# Tuning a minibinder against a four-helix bundle protein

The site posed a problem of mixed chemistry. On this four-helix bundle protein from Acidobacteriota, arginine, lysine and acidic side chains lay close to leucine, isoleucine and methionine. A binder had to cover nonpolar surface without leaving neighboring charges cut off from both water and a partner.

Target sequence: MQWILALTLAIDLAGVQSEPNLEKRSEMALDYANQALDAARESYSRGEFEQTQAQLEDVGASVDVAYQALEKTGKDPRRSPKFFKRAELRTRELLRRLDGLLQTVSFADRDVVEKVHARVAAVHDNLLEGIMSKGK

Starting binder, 71 residues: SEHVLMVLYNHSLSSMEKRKEFEKMFEDYLKKENPSEEDELIIKLADAALNGTDEELDKAIDAYLDFVLSQ

Predicted structure:
């Protein structure tokens, strides 16, 4: 069971990185981040803490993949905002979900969730700054 | 203004002191006799952040970002 679940997640992220359309790749990566967070919540409720940590690390990695894909487009968020706006919204939503998870975990487990939250927040803040930057 | 909005998104209301600062800024906007379109969007954003649901805040954020992008 766990082997099948872990293989599925690894294939999904590997499949994301193989997508040649960078904007589609970014969207797939954000989908995978949400799936990894769902899986982490499930693993945590079962007391599977090593799996929880691995799945939370996948959330952060997937958000980084999404941002890197958008950066690789070379597009200016102010001239071509569609996917930058979507990524800002989707990382904003992920931060709320991670805040929700922080409310449910024991104090001993907060550090791993806070680390992923900080990683997602850095991407969110970069996306927001790009959208709000005036001129140039 | 951009600094204030960044505080709203990430850390703006995490302390009583920051919340008080933000409420004063909101009051100053509400007192404007002839608010600009941007001022009205900032008022809605501030109100949603202080008093609204996550959905109301998201709508206010999206409206503000769309305004910025239209300039």
């Amino acid at each position: 069971m766990q082997w099948i679940l872990a293989l599925t997640l690894a294939i999904d992220l590997a499949g994301v990185q193989s997508e040649p359309n960078l904007e589609k790749r970014s969207e797939m990566a954000l989908d995978y981040a949400n799936q990894a967070l769902d899986a982490a919540r499930e693993s945590y409720s079962r007391g599977e803490f090593e799996q929880t940590q691995a799945q939370l690390e996948d959330v952060g990695a997937s958000v980084d993949v999404a941002y890197q894909a958008l950066e690789k487009t070379g597009k200016d968020p102010r001239r071509s905002p569609k996917f930058f706006k979507r990524a800002e919204l989707r990382t904003r939503e992920l931060l709320r979900r991670l805040d929700g998870l922080l409310q449910t975990v024991s104090f001993a487990d907060r550090d791993v969730v806070e680390k992923v939250h900080a990683r997602v927040a850095a991407v969110h803040d970069n996306l927001l700054e790009g959208i709000m930057s005036k001129g140039k | 203004s951009e600094h204030v909005l960044m505080v709203l998104y990430n850390h703006s209301l995490s302390s009583m002191e920051k919340r008080k600062e933000f409420e004063k800024m909101f009051e100053d906007y509400l007192k404007k006799e002839n608010p600009s379109e941007e001022d009205e969007l900032i008022i809605k954003l501030a109100d949603a952040a202080l008093n609204g649901t996550d959905e109301e805040l998201d709508k206010a954020i999206d409206a503000y970002l769309d305004f910025v992008l239209s300039q």

Every structure and outcome here was computed, with no experimental confirmation. Each mutant carried substitutions in the binder and was compared with the parent sequence, meaning the best design up to that point.

## 1. Asp54→Gln + Leu57→Asp

Both positions lay in the binder's fourth helix. Asp54 formed a salt bridge with target Arg96, which Leu57 only grazed. Following these substitutions, predicted binding was reduced.

Gln54 still lay against Arg96, but the salt bridge passed to Asp57. Moving the negative charge one helical turn was apparently not an even trade, although either substitution could have caused the loss.

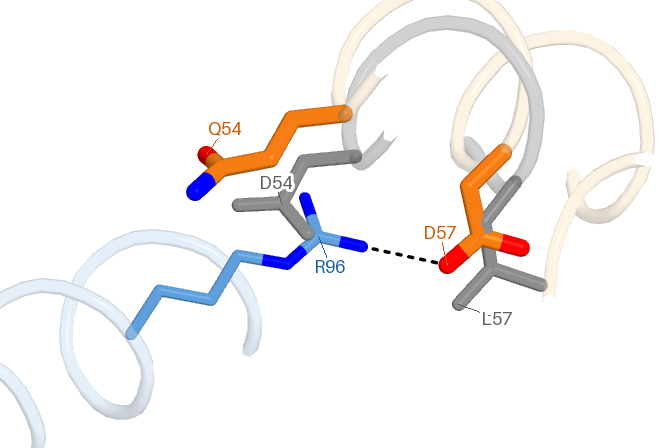
Asp54→Gln + Leu57→Asp beside target Arg96, with old side chains in gray, new ones in orange and target residues in blue. Throughout, dashed lines are the polar contacts of just the one model drawn; the text counts only contacts that most of the models share.

## 2. Asn10→Leu + Leu57→Lys

Asn10, in a binder loop, had no steady contact with the target, and Leu57 sat at the edge of target Arg96. With both replaced, the complex was predicted to form less readily.

Leu10 brushed target Asp125, while Lys57 made no lasting contact. A lysine near an arginine could be repelled, but this pair did not isolate that effect.

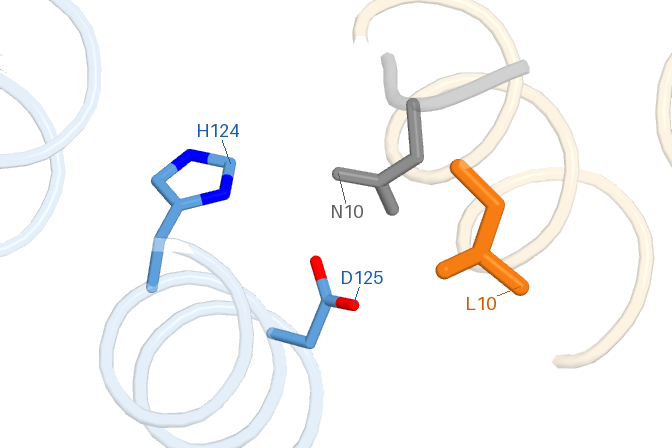
Asn10→Leu near target His124 and Asp125.

## 3. Asn10→His + Leu65→Ala

Asn10 lacked a steady partner, whereas Leu65, in the fourth helix, rested against target Leu128 and Met132. Of the two designs, the better predicted binder was the parent sequence, by a wide margin.

The binder shifted. His10 met target Ala121 and hydrogen-bonded to Asp125, but Ala65 only skimmed target Ile131. The lost nonpolar packing plausibly outweighed the new hydrogen bond, though histidine may have shared the blame.

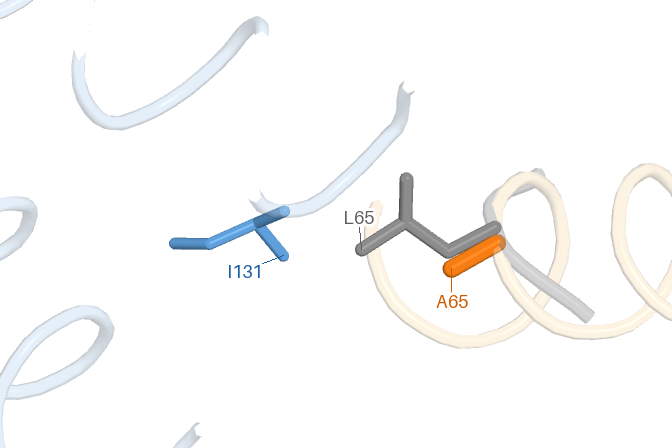
Leu65→Ala near target Ile131, with the old binder laid onto the new pose.

## 4. Asn10→Leu

This time the loop's Asn10, which made no regular target contact, was replaced alone. The computed binding verdict was unfavorable.

Leu10 found no partner either, yet the binder moved, and its Leu69 lost contact with target Arg78 and Lys85. Asparagine may have helped shape the loop. This substitution was enough to lower the prediction, so the second mutant's decline could not be pinned on Lys57.

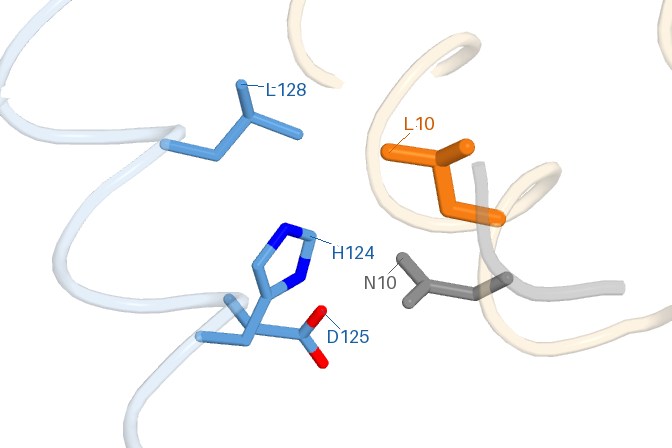
Asn10→Leu near target His124, Asp125 and Leu128.

## 5. Leu57→Phe

Leu57, in light contact with target Arg96, gave way to an aromatic ring. Against the parent sequence, the mutant's predicted binding was judged worse.

Phe57 settled against target Arg92. Aromatic rings often stack well with arginine, so the contacts did not explain the loss.

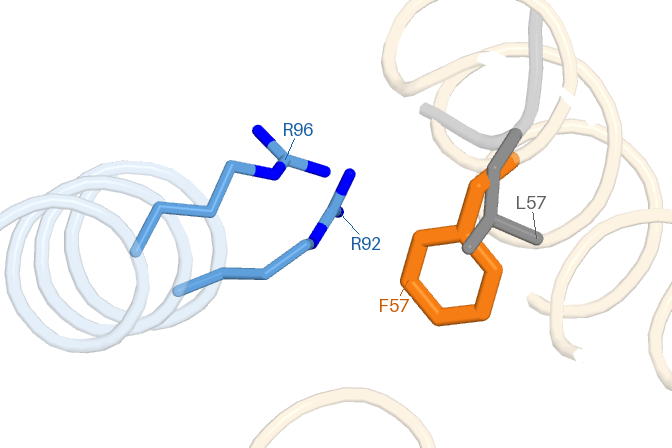
Leu57→Phe beside target Arg92 and Arg96.

## 6. Asp54→Asn + Asp58→Tyr

Asp54 paired with target Arg96. Asp58, a turn further along, bridged target Arg92 and Arg96 while sitting near the like-charged Glu93. With these substitutions, the binder likely ranked far below the parent sequence.

Asn54 lost touch with the target, and Tyr58 lay against target Arg92 and His124 in a shifted pose. Removing both carboxylates probably cost more in salt bridges than was recovered by escaping Glu93.

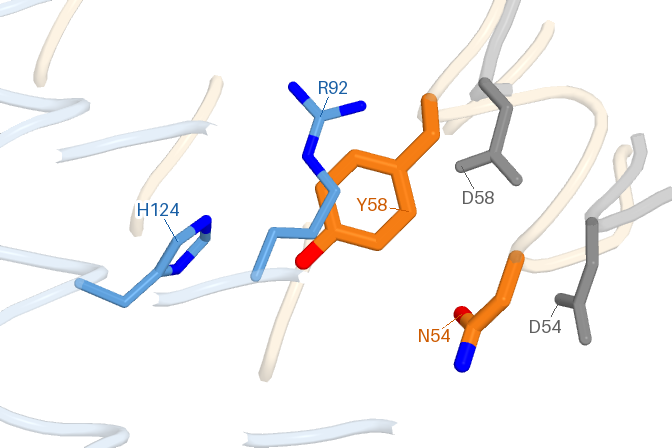
Asp54→Asn + Asp58→Tyr with target Arg92 and His124, the old binder laid onto the new pose.

## 7. Val4→Ile + Leu69→Lys

Val4, in the first helix, had no steady target contact. Leu69, late in the fourth, nestled among target Arg78, Pro81, Lys85 and Ile131. Following the pair of substitutions, predicted binding was sharply reduced.

The mutant could not be placed reliably on the target. Lysine would bring a positive charge into a partly nonpolar niche flanked by positive residues, making it the likelier culprit, though it was not tested alone.

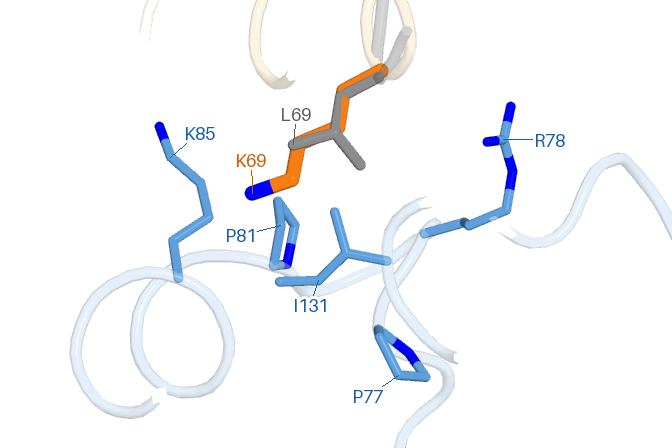
Leu69→Lys near target Arg78, Pro81, Lys85 and Ile131, with the mutant laid onto the earlier design's pose.

## 8. Leu57→Gln + Leu69→Ile

Leu57 grazed target Arg96, and Leu69 occupied the niche between target Arg78, Pro81, Lys85 and Ile131. Upon these substitutions, the complex was predicted to form more readily, and the mutant became the parent sequence.

Gln57 kept a light touch on Arg96, while Ile69 retained Pro81, Lys85 and Ile131. Glutamine may have suited a polar rim, or isoleucine's branching may have fitted the niche; the two could not be separated. Binder Tyr64 also gained contact with target Met132, but it had done so in several losing mutants too.

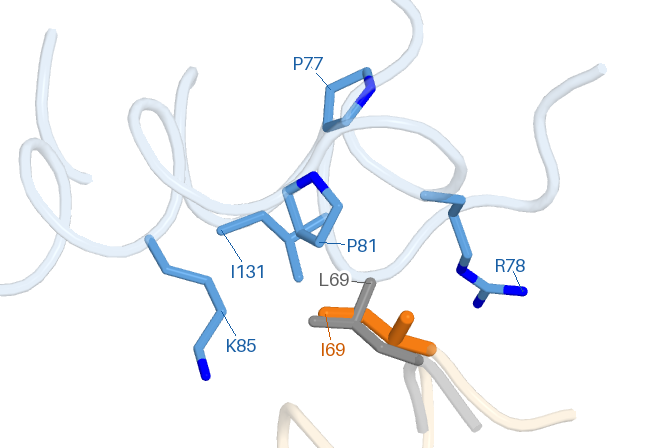
Leu69→Ile among target Arg78, Pro81, Lys85 and Ile131.

## 9. Asp54→Trp + Ile61→Asp

Asp54 held its salt bridge to target Arg96, and Ile61, midway along the fourth helix, leaned on target Arg92. Between mutant and parent sequence, the prediction strongly favored the parent as a binder.

No trustworthy pose emerged. Tryptophan replaced a paired charge with bulk, and aspartate put a charge where a nonpolar side chain had packed. Either could have been disruptive.

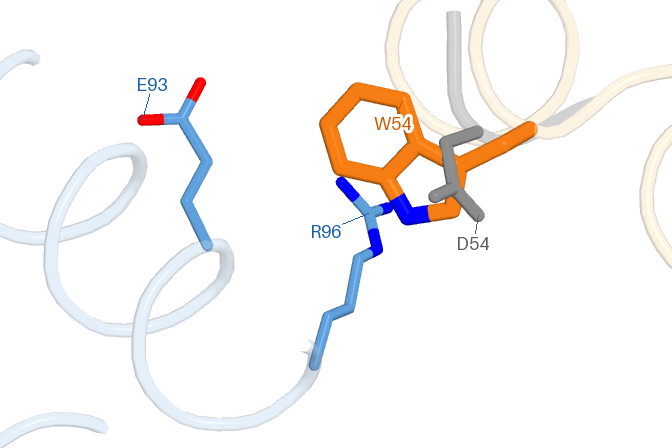
Asp54→Trp near target Glu93 and Arg96, with the mutant laid onto the earlier design's pose.

## 10. Ile61→Tyr + Tyr64→Pro

Ile61 lay against target Arg92, and Tyr64, in the same helix, against target Met132. For this pair, the computed binding verdict was strongly unfavorable.

The binder's position was again uncertain. Proline cannot donate a backbone hydrogen bond and may have distorted the main binding helix, so little could be concluded about Tyr61.

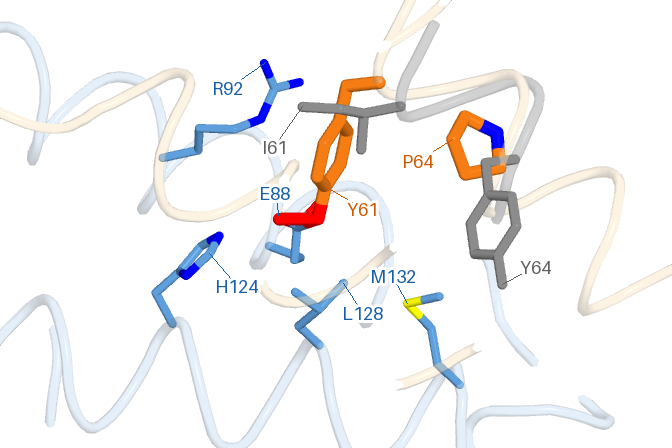
Ile61→Tyr + Tyr64→Pro with target Glu88, Arg92, His124, Leu128 and Met132.

## 11. Leu13→Thr

Leu13 sat in a binder loop without a steady target contact. Compared with the parent sequence, the mutant's predicted binding was judged about equivalent, and the parent was kept.

Thr13 just reached target Asp99. This peripheral position seemed to accept a smaller, polar side chain without benefiting from it.

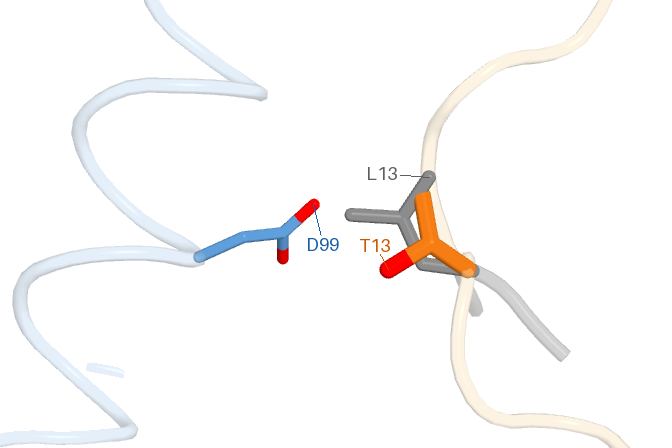
Leu13→Thr near target Asp99.

## 12. Glu21→Ile

Glu21 lay in the binder's second helix, away from the target. With isoleucine there, the binder likely ranked above the parent sequence, and the substitution was carried forward.

Ile21 made no target contact either, and binder Tyr9 lost one with target Asp125. The contacts did not explain the gain, which might have reflected packing within the binder.

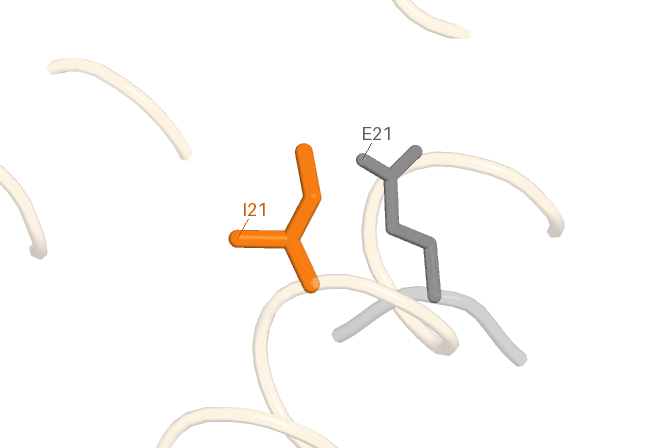
Glu21→Ile, with no target residue close enough to be drawn.

## 13. Leu65→Phe

In the current parent sequence, Leu65 touched target Glu88, Leu128, Ile131 and Met132. Following its replacement with phenylalanine, predicted binding was reduced.

The ring kept those neighbors and added target Lys85. However, binder Asp62 lost its salt bridge to target Arg92, and binder Ile69 parted from target Ile131. The larger side chain probably pried nearby contacts apart.

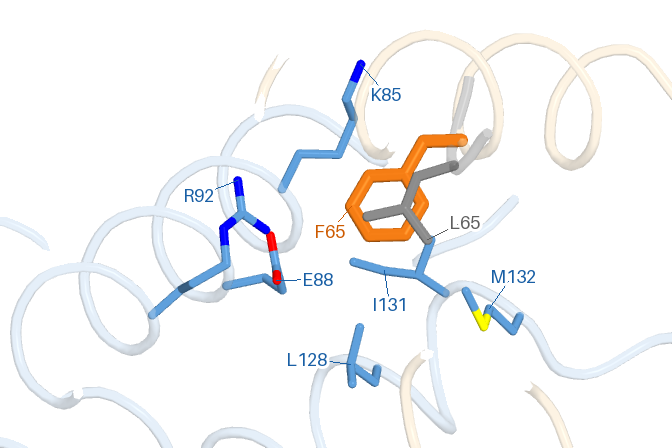
Leu65→Phe among target Lys85, Glu88, Leu128, Ile131 and Met132.

## 14. Tyr9→Leu + Ile69→Met

Tyr9, in the first helix, covered target His124 and Leu128, while Ile69 met target Pro81, Lys85 and Ile131. Upon these substitutions, the complex was expected to form far less readily.

Leu9 kept Leu128 but lost His124, and Met69 touched the same residues as isoleucine had. The missing aromatic ring, the greater flexibility of methionine, or both could have been responsible.

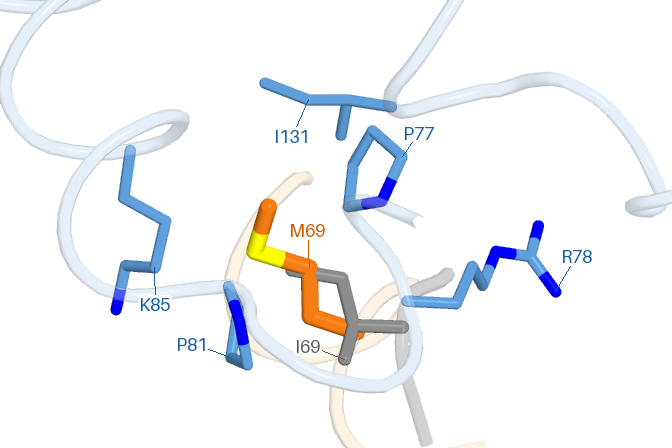
Ile69→Met among target Arg78, Pro81, Lys85 and Ile131.

## 15. Glu2→Asp

Glu2, in the binder's opening loop, rested against target Met132. Of mutant and parent sequence, the better predicted binder was the parent.

Asp2 had no steady contact. Since the charge was unchanged, the loss may have come from reach, aspartate being shorter by a methylene group.

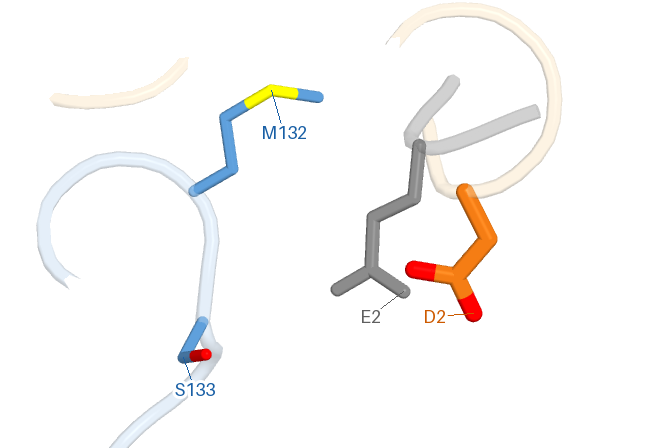
Glu2→Asp near target Met132 and Ser133.

## 16. Gln57→Glu + Ile69→Thr

Gln57 brushed target Arg96, and Ile69 sat against target Pro81, Lys85 and Ile131. Here the computed binding verdict was unfavorable.

Glu57 gained a salt bridge to Arg96, and Thr69 a hydrogen bond to Lys85. But Thr69 no longer reached Ile131, and binder Val68 lost target Met132. New polar bonds, which must compete with water, apparently did not repay the lost nonpolar contact.

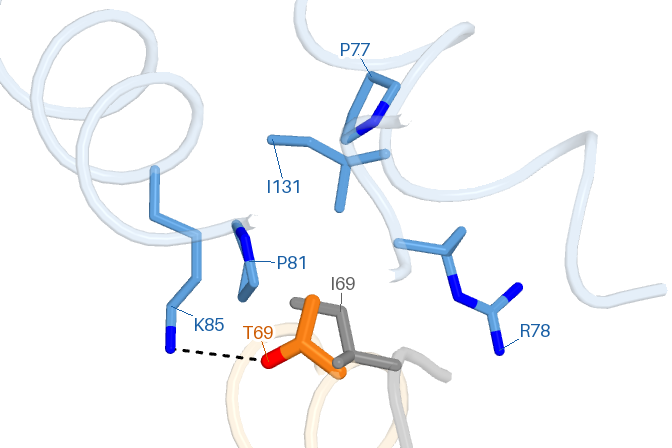
Ile69→Thr among target Arg78, Pro81, Lys85 and Ile131.

## 17. Ile69→Ala

Ile69, in contact with target Pro81, Lys85 and Ile131, was cut back to a methyl group. Relative to the parent sequence, predicted binding was judged far worse.

Ala69 only skimmed target Arg78 and Lys85, leaving Pro81 and Ile131 behind. As a lone substitution, it gave the clearest evidence that the niche needed a substantial side chain to fill it.

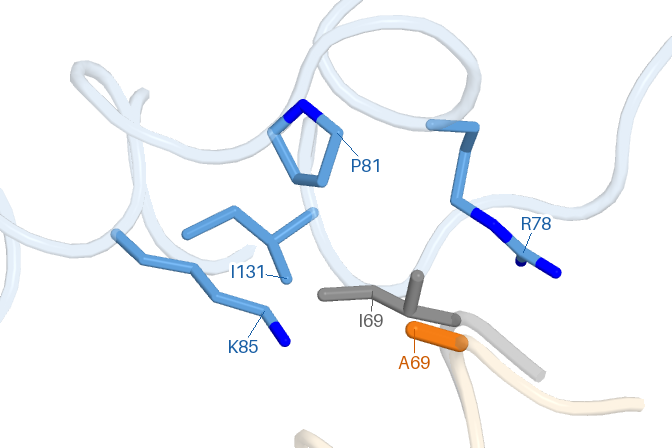
Ile69→Ala near target Arg78, Pro81, Lys85 and Ile131.

## 18. Gln57→Glu + Leu65→Val

Gln57 lay at the edge of target Arg96, and Leu65 spanned target Glu88, Leu128, Ile131 and Met132. With both substituted, the binder likely ranked far below the parent sequence.

Glu57 again bridged to Arg96, but the pose shifted. Val65 touched only target Lys85, and binder Tyr9 left target His124 and Leu128. Valine was plausibly too short to hold the nonpolar patch, although Glu57 was never assessed alone.

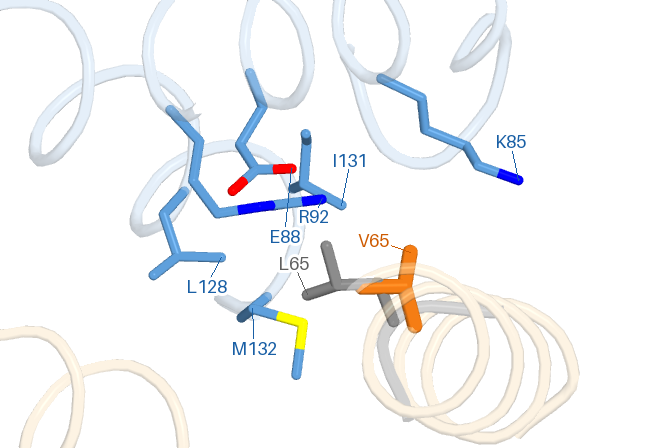
Leu65→Val with target Lys85, Glu88, Leu128, Ile131 and Met132.

## 19. Ser1→Asp + Ala46→Leu

Ser1, at the binder's amino terminus, grazed target Met132, while Ala46, in the third helix, had no steady target contact. Following these substitutions, predicted binding was enhanced, and both were kept.

Neither new residue touched the target consistently, so the contacts left the gain unexplained. Leu46 might have firmed up the binder's fold, or Asp1 might have altered its terminus.

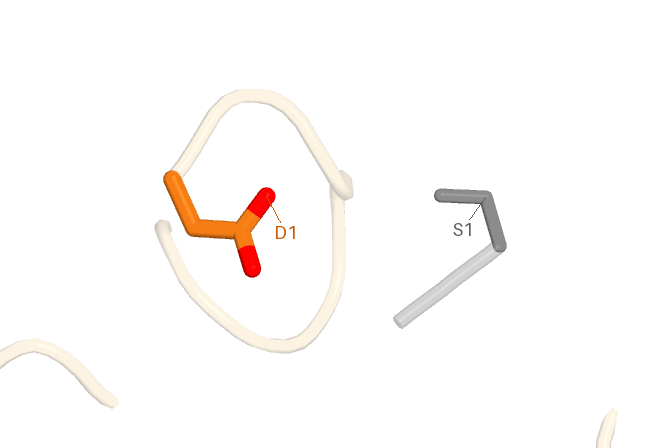
Ser1→Asp, with the old binder laid onto the new pose and no target residue close enough to be drawn.

## What the target wanted from a binder

The best design carried Ser1→Asp + Glu21→Ile + Ala46→Leu + Leu57→Gln + Leu69→Ile. It was predicted to bind far better than the starting design, with a confidently modelled interface.

Final sequence: DEHVLMVLYNHSLSSMEKRKIFEKMFEDYLKKENPSEEDELIIKLLDAALNGTDEEQDKAIDAYLDFVISQ

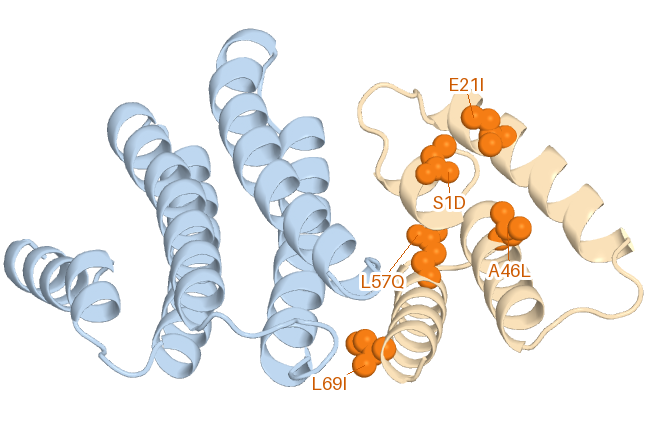
The final complex, with the target in pale blue, the binder in pale orange and side chains that differ from the start as orange spheres.

The predictions favored a fourth helix with well-fitted aliphatic side chains. Binder Leu65 covered target Leu128, Ile131 and Met132, and mutants with larger or smaller residues there lost ground. Binder Ile69 filled the niche at target Pro81, Lys85 and Ile131, where alanine fell far short and lysine, methionine and threonine appeared only in losing pairs. Binder Ile61 lay along target Arg92, while binder Val68 touched target Met132 and hydrogen-bonded through its backbone to target Arg78.

Acidic residues complemented the target's positive charges: binder Asp54 and Asp58 paired with Arg96, Asp58 and Asp62 with Arg92, and Asp66 with Lys85. Of these, only Asp54 and Asp58 were substituted, always in paired changes that ranked lower. The best design had neutral glutamine at position 57, and no mutant with a charge there came out ahead.

Near the binder's amino terminus, His3 and Leu5 met target Met132, Leu5 and Tyr9 covered target Leu128, Tyr9 also reached target His124, and His11 hydrogen-bonded to target Asp125. The predictions favored keeping Glu2 and Asn10 as well.

Overall, they argued against proline in the binding helix, against shrinking its nonpolar side chains, and against treating an extra contact as a gain in itself. They favored preserving the fitted interface while also exploring positions that did not touch the target.